The starting design is a nanobody modelled against Prp, a ribosomal processing cysteine protease from Eubacteriales. It sits with its CDR3 loop against a helix of the target and its CDR2 loop beside a neighbouring strand. All the structures and binding effects described here are computed predictions, and none has been measured.

Target sequence: MICVRLYFKNYNLYRFRVEGHANYSRHGSDIVCAGVSTLVLTTINSIDAFLDETISINEQDEKKGIIDCTFLERENGVYNAQTTILLKSMVLGLESIEQKYGEYISIKKLKPKDFR

Starting nanobody: QVQLVESGGGLVQAGGSLRLSCAASGRTDRIGLMGWYRQAPGKQRELVAAILGRIIVEYGDFVKGRFTISRGNAKNTVYLQMNSLSVEDTAVYYCAAGYRDLFSLDIATESKYAYWGQGTQVTVSS

The predicted pose of the binder on its target:
């Protein structure tokens, strides 16, 4: 199963963590892994390539299917509109995959009140 | 289409420091991957440090925290700060650049680097 954690502050995404594999030999699991990888990696690369957003990689391991990154300006309450649209596009895509393939991917949205 | 010019090499005593610079010119708009490789006489070329944009860095195992790669604000210049140099660091240091792979964060594979500088000699004396 792929686990996605989306961290929000003031209704804006500032960090996300994707981890795990859709560890099934079934055709559906191959589609889920490919879709999630494409959305996440293309979004990170597009933001870095086109925008001056500061991205801090907290953890990444392609073999274990782990990527965790924080957008430092957004963590401090500074929200670039172009970054916001790209992140919303990624989340829309991830939620669409979960709606169709919910046995292979789980998304949690976290807010400050959910932290200890 | 992309030219890479290294600077900052030279002779330094063991324990000393050098800062290498590499400037990319030409069609640099799609260059997201930059790095440093080195080749000592009789040895294979090996990764020293690589950076994707300003977000992912990777170092060769021999670096052991002594070197730091960074990228300038314009993203077409890359720096290598080399500290605690030893004789084993004597080599020609090459700047390398490649296109961003939108489907991967792998930056260590040499074949991802399409463009190479002519190299700058670093000589560490005992």
């Amino acid at each position: 199963m792929i686990c996605v954690r989306l961290y929000f502050k003031n209704y804006n995404l500032y960090r996300f963590r994707v981890e795990g594999h859709a560890n099934y030999s079934r055709h559906g699991s191959d589609i889920v892994c490919a879709g999630v990888s494409t959305l996440v990696l293309t979004t990170i690369n597009s933001i870095d390539a086109f925008l001056d957003e500061t991205i801090s990689i907290n953890e990444q391991d392609e073999k274990k299917g782990i990527i965790d990154c924080t957008f430092l300006e957004r963590e401090n309450g500074v929200y670039n509109a172009q970054t916001t649209i790209l992140l919303k596009s990624m989340v829309l895509g991830l939620e669409s995959i979960e709606q169709k393939y919910g046995e292979y991917i789980s998304i949690k949205k976290l807010k400050p009140k959910d932290f200890r | 289409q992309v030219q890479l010019v290294e600077s900052g090499g030279g002779l330094v005593q063991a324990g000393g420091s050098l800062r290498l610079s590499c400037a990319a010119s030409g069609r640099t708009d799609r260059i997201g991957l930059m790095g440093w490789y080195r080749q000592a006489p009789g040895k294979q070329r090996e990764l020293v440090a690589a950076i994707l944009g300003r977000i992912i860095v990777e170092y060769g195992d021999f670096v052991k925290g002594r070197f730091t790669i960074s990228r300038g604000n314009a993203k077409n210049t890359v720096y290598l700060q080399m500290n605690s140099l030893s004789v084993e660091d004597t080599a020609v240091y090459y700047c390398a650049a490649g296109y961003r792979d939108l489907f991967s964060l792998d930056i260590a594979t040499e074949s991802k680097y399409a463009y190479w500088g002519q190299g700058t000699q670093v000589t560490v004396s005992s």

Residues are numbered sequentially along each chain, not by an antibody scheme. From CDR3, Arg100 lies across the target's Asn45, Asp48 and Ala49. Nearby, the binder's Leu102, Phe103 and Leu105 rest on target Asn45, Thr38 and Leu41 respectively, and its Ser104 hydrogen bonds to target Glu62. From CDR2, Ile55 meets the target's Asp48 and Ile55 (both chains have an isoleucine at that number), while Ile56 leans on target Ile57. The framework's Lys75 adds a hydrogen bond to the backbone of target Asp48. This design is the current lead as the steps begin.

Step 1 makes p.Arg100Thr in CDR3, and predicted binding is far weaker. The arginine forms a salt bridge with target Asp48 and a hydrogen bond with Asn45, and lies against both of them and Ala49. The variant has no reliable pose, but a short, uncharged threonine probably cannot replace either the reach or the charge. Arg100 stays.

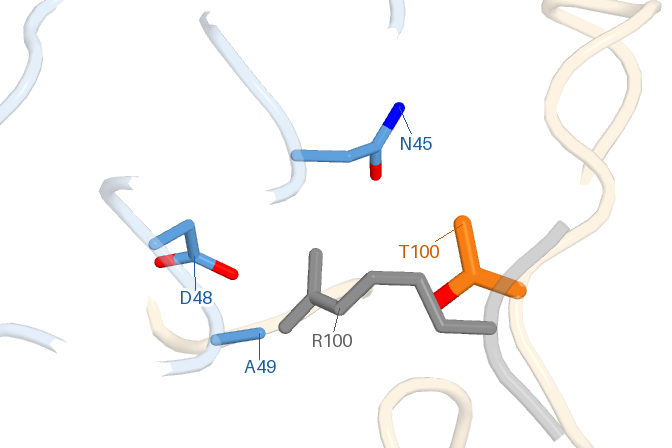
The p.Arg100Thr variant is laid onto the earlier pose, with the old side chain in gray, the new one in orange, and target Asn45, Asp48 and Ala49 in blue. The close-ups each come from a single predicted structure, whose polar contacts are dashed; only those that persist from model to model count as bonds in the text.

Step 2 pairs p.Leu52His in CDR2 with p.Leu105Ser in CDR3, and the variant ranks far worse than the current lead. Leu52 only grazes target Asn45 and Asp48, whereas Leu105 makes a hydrophobic contact with target Leu41. Losing that contact to a small polar serine is a plausible cost, but the new binding mode is uncertain and the two effects cannot be separated. Neither mutation is kept.

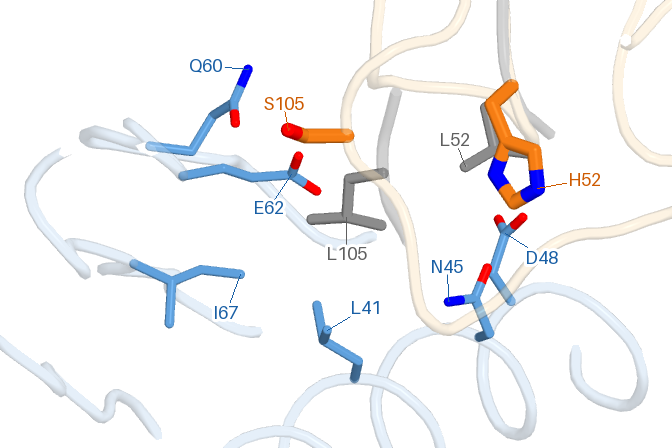
The p.Leu52His and p.Leu105Ser variant is laid onto the earlier pose, near target Leu41, Asn45, Asp48 and Ile67.

Step 3 tries p.Leu105Val alone, which is predicted to impair binding. Valine is still hydrophobic, but it is shorter and branches closer to the backbone, so it may fall short of target Leu41. With no dependable model of the complex, that remains an inference. The leucine is retained.

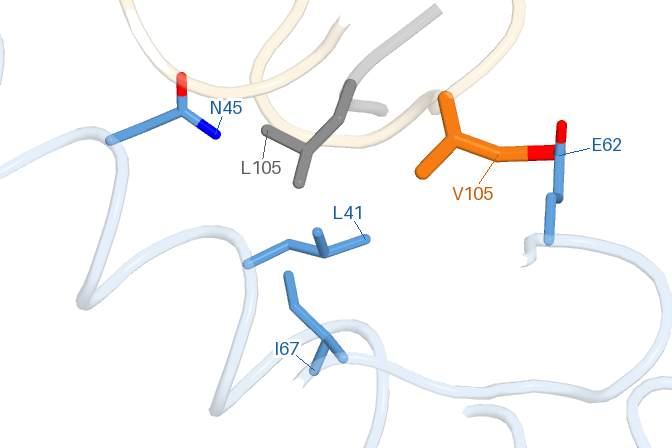
The p.Leu105Val mutation is shown with target Leu41, Asn45, Glu62 and Ile67.

Step 4 combines p.Leu105Glu with p.Asp106Glu and scores far below the current lead. The binder's Asp106 has no steady contact with the target, and its replacement keeps the same charge. The more drastic change puts a carboxylate where leucine meets target Leu41, in the neighbourhood of the acidic Glu62. That could be unfavorable, though the variant cannot be placed with confidence and neither mutation is isolated. Both are dropped.

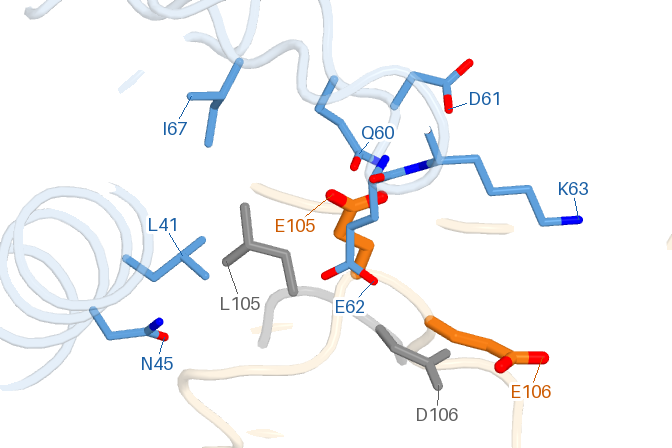
The p.Leu105Glu and p.Asp106Glu variant is overlaid on the earlier pose, with target residues including Leu41, Gln60, Glu62 and Lys63.

Step 5 introduces p.Leu105His, and it is predicted to be deleterious. Histidine's flat, polar ring may be a poorer partner for target Leu41 than an aliphatic side chain, at least in this version of the loop. The prediction does not settle where the ring goes, and the current lead stands.

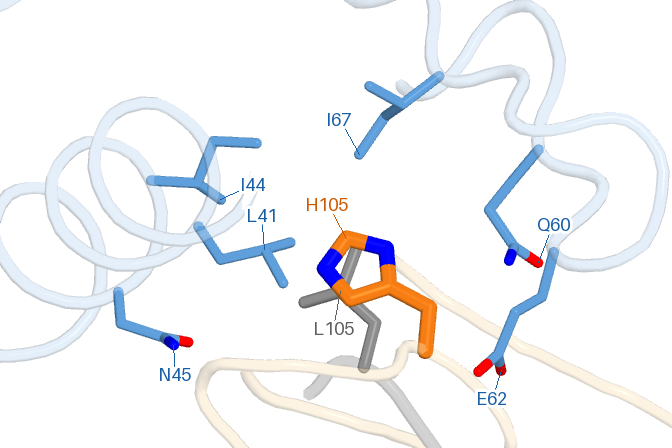
The p.Leu105His mutation appears among target Leu41, Ile44, Asn45, Gln60, Glu62 and Ile67.

Step 6 moves to CDR2 with p.Gly53Ser, which ranks worse. The glycine makes only glancing contact with target Asp48, and the serine variant has no trustworthy pose, so contacts explain little. Glycine fits tight spaces and allows backbone angles that other residues resist, and either property could matter here. It remains in place.

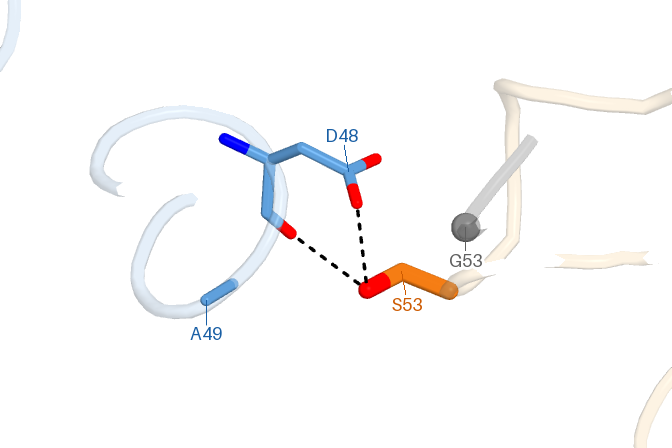
The p.Gly53Ser mutation is drawn beside target Asp48 and Ala49.

With p.Phe103His in step 7, predicted binding is weaker. Phe103 rests its ring against target Thr38. Histidine is also aromatic but is smaller and more polar, so it may cover that surface less well, although its own contacts are unresolved. The mutation is set aside.

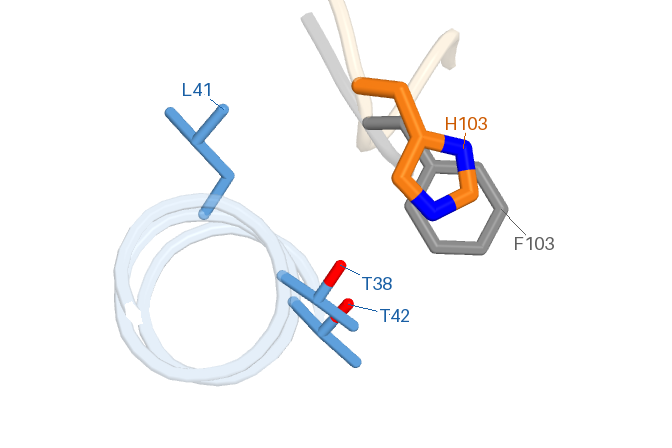
The p.Phe103His variant is laid onto the earlier pose, next to target Thr38, Leu41 and Thr42.

Step 8 tests p.Leu52Arg, and the variant scores below the current lead. Leucine's faint contacts with target Asn45 and Asp48 do not account for this, and no clear pose emerges for the arginine. A long, charged side chain may be hard to accommodate here, even with an acidic residue nearby. The starting design is still the current lead.

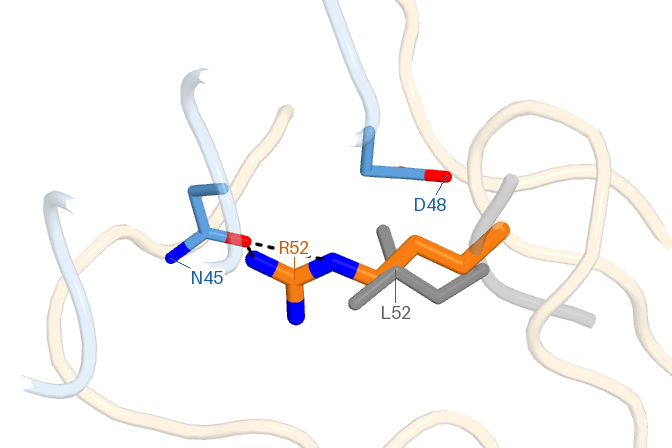
The p.Leu52Arg mutation is shown with target Asn45 and Asp48.

Step 9 makes p.Ile55Tyr in CDR2, which is predicted to improve binding. The isoleucine lies against target Asp48 and Ile55. Tyrosine instead reaches the target loop between helix and strand, hydrogen bonding to Asp52 and resting against Glu53 and Thr54. A longer side chain with a polar tip seems to suit this polar stretch. Elsewhere, the binder's Ile56 picks up contacts with target Asp48 and Ile55, and the backbone of Leu102 gains a hydrogen bond to target Asn45. This variant becomes the current lead.

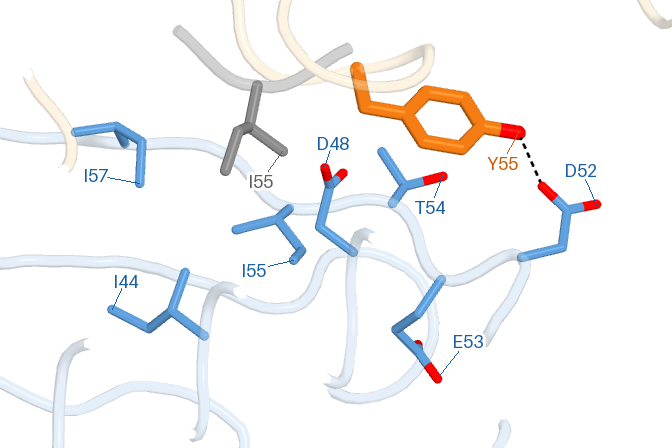
The binder's p.Ile55Tyr mutation is shown with target residues including Asp48, Asp52, Glu53, Thr54 and Ile55.

Step 10 applies p.Arg100Val and p.Leu105Asn together, and predicted binding is much weaker. In the current lead, Arg100 still bonds to target Asn45 and Asp48, while Leu105 nestles against target Leu41, Ile44 and Gln60. Valine cannot form the salt bridge, and asparagine brings a polar amide to a largely hydrophobic patch. Either or both could be responsible, and there is no reliable structure to consult. The pair is discarded.

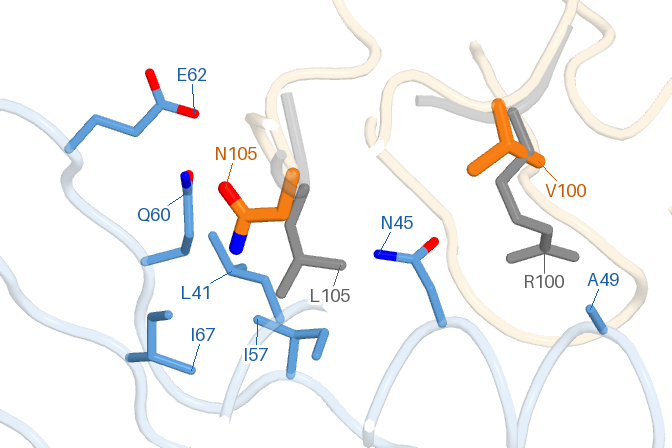
The p.Arg100Val and p.Leu105Asn variant is superimposed on the earlier pose, with target residues including Leu41, Asn45, Ala49 and Gln60.

Step 11 combines p.Ser104Gly with p.Leu105His, and the pair is predicted to be neutral. Position 104 gives up its hydrogen bond to target Glu62 and just brushes Leu41. His105 leaves the leucine's patch to lie against target Ser37 and Thr38, hydrogen bonding to the latter.

The pose shifts as well. The binder's Leu52 settles on target Asn45, and Arg54 trades its salt bridge with target Asp52 for a salt bridge and a backbone hydrogen bond with Asp48. Tyr55 loses its hold on target Asp52 and Glu53. Histidine alone ranks worse in step 5, so the flexible glycine or the different CDR2 may allow a compensating arrangement here. The current lead is unchanged.

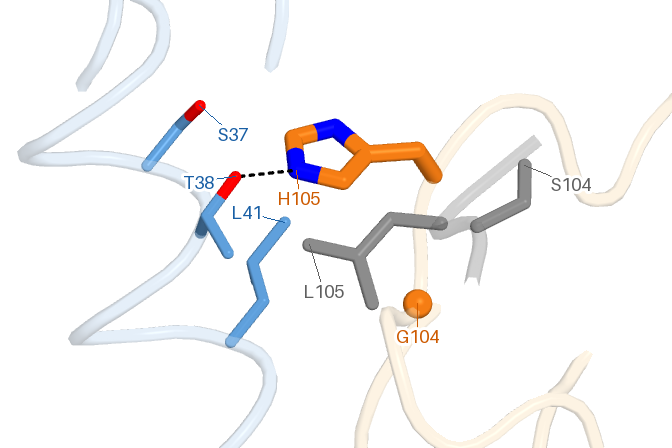
The p.Ser104Gly and p.Leu105His mutations are shown with target Ser37, Thr38 and Leu41, with the old binder laid onto the new pose.

Step 12 brings p.Tyr55Arg and p.Glu58Arg into CDR2, and the variant ranks far better. Where tyrosine bonds to target Asp52, Arg55 runs along Asp52 and Glu53, hydrogen bonds to Thr54 and forms a salt bridge with Glu73. Its backbone also bonds to target Asp48 and to the backbone of target Ile55. Arg58 leans on target Ile57, whereas the glutamate has no steady partner.

The binder's Arg54 gains hydrogen bonds and close contact with target Asp48, while Arg100 loses its snug fit on the helix but keeps its polar bonds. Both mutations make the binder more positive opposite an acidic surface, which probably helps, though this step cannot divide the credit. Both are carried into the new current lead.

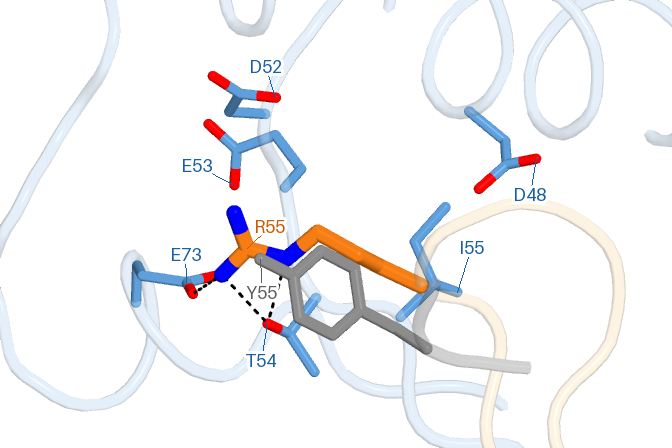
The p.Tyr55Arg mutation is drawn with target Asp48, Asp52, Glu53, Thr54, Ile55 and Glu73.

Step 13 follows with p.Arg58Ser, and predicted binding is about the same. Serine keeps only a trace of the arginine's contact with target Ile57, so that contact appears dispensable. This points toward Arg55 as the more useful arginine of step 12, although removing the negative Glu58 may also have contributed. The current lead keeps Arg58.

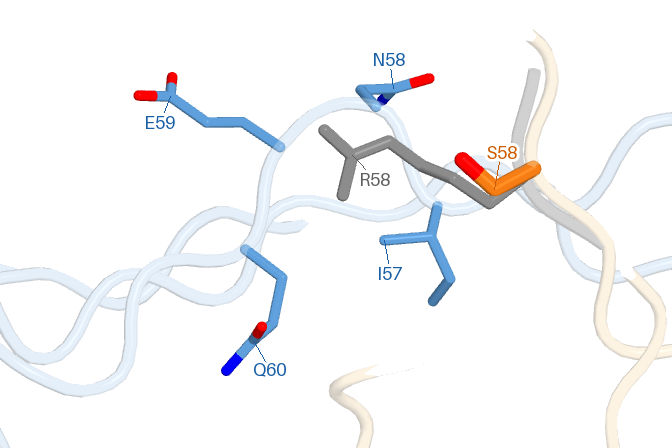
The binder's p.Arg58Ser mutation appears beside target Ile57, Asn58, Glu59 and Gln60.

Step 14 makes p.Ile107Met in CDR3, which is predicted to be beneficial. The isoleucine has no consistent contact with the target and methionine only skims target Ile57, so the contacts do not really explain the gain. A flexible, unbranched side chain may simply fit better at this edge of the interface. Met107 joins Arg55 and Arg58 in the current lead.

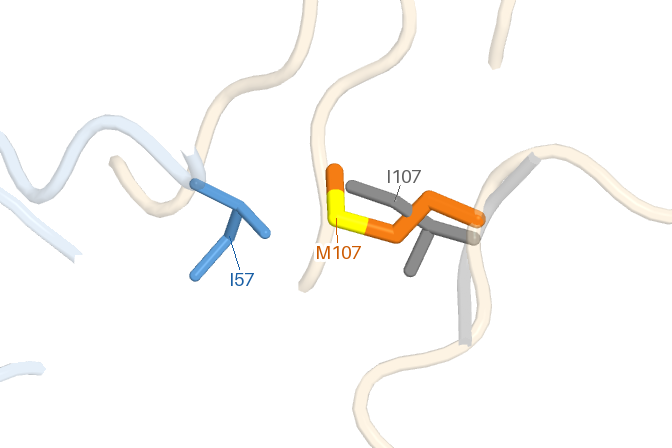
The p.Ile107Met mutation is shown with target Ile57.

Step 15 tries p.Val57Ile in CDR2, and it ranks about level with the current lead. Val57 pairs its backbone with those of target Ile55 and Ile57, as neighbouring strands do in a sheet, and rests against Ser56. Isoleucine preserves all of this and also touches target Thr54, while the binder's Leu102 gains contact with target Asn45. The backbone pairing, which either residue provides, is probably what matters. Valine stays.

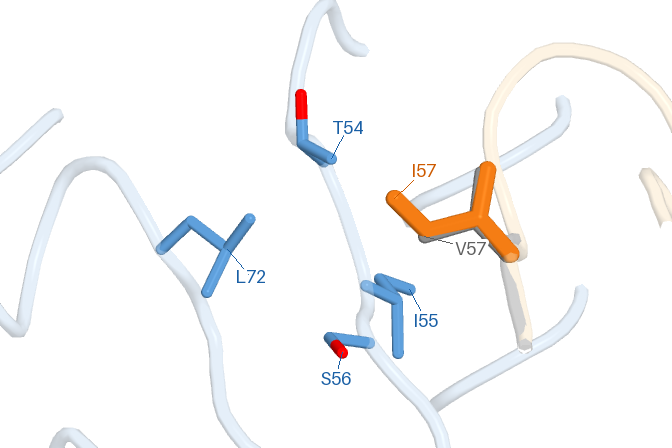
The p.Val57Ile mutation is drawn with target Thr54, Ile55, Ser56 and Leu72.

Step 16 pairs p.Gly53Ile with p.Arg54Trp and scores far below the current lead. Arg54 hydrogen bonds to the backbone of target Asp48, Ala49 and Leu51 and forms a salt bridge with Asp52. Arginine suits such a spot, because the end of a helix exposes carbonyl oxygens. Tryptophan loses this network and merely grazes Asp48, as position 53 does both before and after. The binder's Arg100 also loses its salt bridge to target Asp48. The missing bonds are a likely cause, but step 6 suggests that replacing Gly53 has its own cost. Neither mutation is kept.

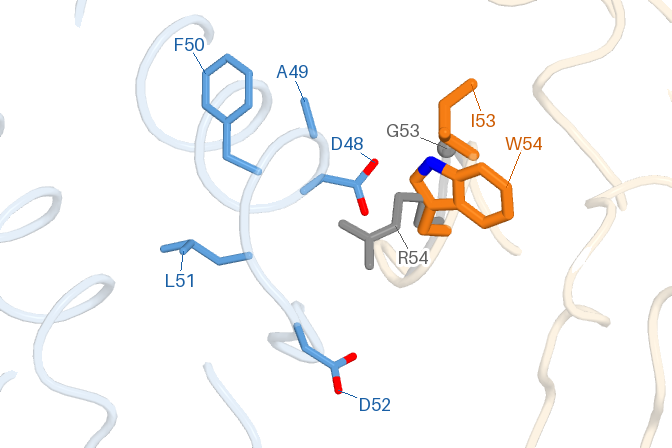
The p.Gly53Ile and p.Arg54Trp mutations are shown with target Asp48, Ala49, Phe50, Leu51 and Asp52.

Step 17 introduces p.Leu52Gln, which is predicted to be neutral. Leucine and glutamine each make only marginal contact with target Asp48. Read alongside step 8, on an earlier design, this suggests that the position accepts an uncharged side chain of similar size more readily than an arginine. Leu52 is retained.

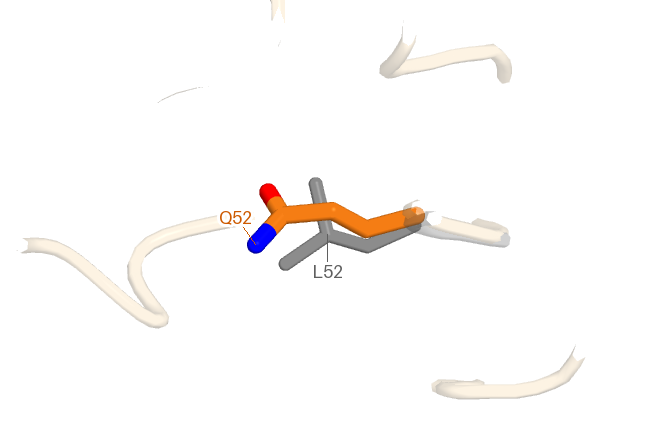
The p.Leu52Gln mutation is shown with no target residue close enough to be drawn.

Step 18 tests p.Met107Trp, and predicted binding is far weaker. Tryptophan rests more fully on target Ile57 than methionine does. The binder's Arg55 and Asp106 also gain contact with target Thr54 and Glu62 respectively, and the Leu105 backbone bonds to target Gln60. These additions do not explain the drop. The bulky, rigid ring may strain the loop, and a fuller set of contacts need not mean a better design. Met107 stays.

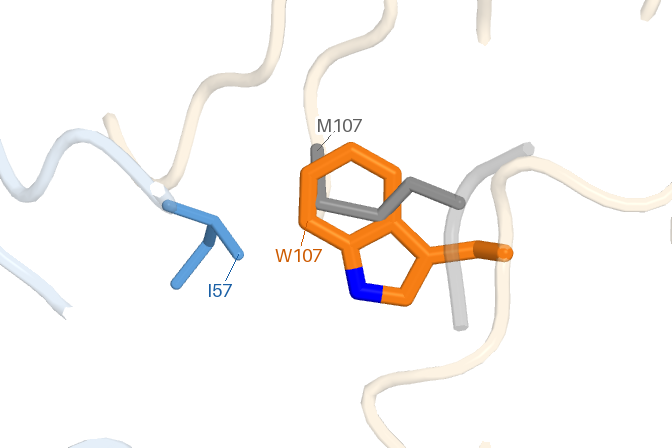
The p.Met107Trp mutation is drawn beside target Ile57.

The best design overall is the one from step 14. It differs from the start by p.Ile55Arg, p.Glu58Arg and p.Ile107Met, ranks far better than the start, and has a confidently predicted interface.

Final nanobody: QVQLVESGGGLVQAGGSLRLSCAASGRTDRIGLMGWYRQAPGKQRELVAAILGRRIVRYGDFVKGRFTISRGNAKNTVYLQMNSLSVEDTAVYYCAAGYRDLFSLDMATESKYAYWGQGTQVTVSS

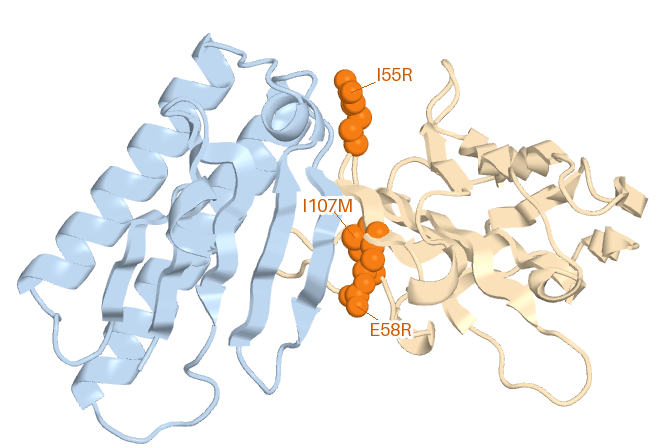
The whole final complex is shown with the target in pale blue, the binder in pale orange, and the side chains that differ from the start as orange spheres.

Against this target, the predictions favor a binder that brings long, positive side chains to the acidic surface around the end of the helix. Arg54 engages that helix end and target Asp52, Arg55 reaches along the following loop to target Glu73, and Arg100 bonds to target Asn45 and Asp48. Beside them, binder position 57 pairs its backbone with the target strand and can be valine or isoleucine. Hydrophobic contact comes from Ile56, which is never varied, and from Leu105 on target Leu41, Ile44 and Ile67. The predictions also prefer glycine at binder position 53, phenylalanine over histidine at 103 and methionine at 107, while tolerating serine at 58 and glutamine at 52.

The changes they disfavor are shortening Arg100, placing arginine at 52 or tryptophan at 107, and putting bulky hydrophobic residues at 53 and 54 together. Smaller or more polar replacements for Leu105 are also best avoided, since the only variant that holds level with one also carries Gly104 and adopts a shifted pose.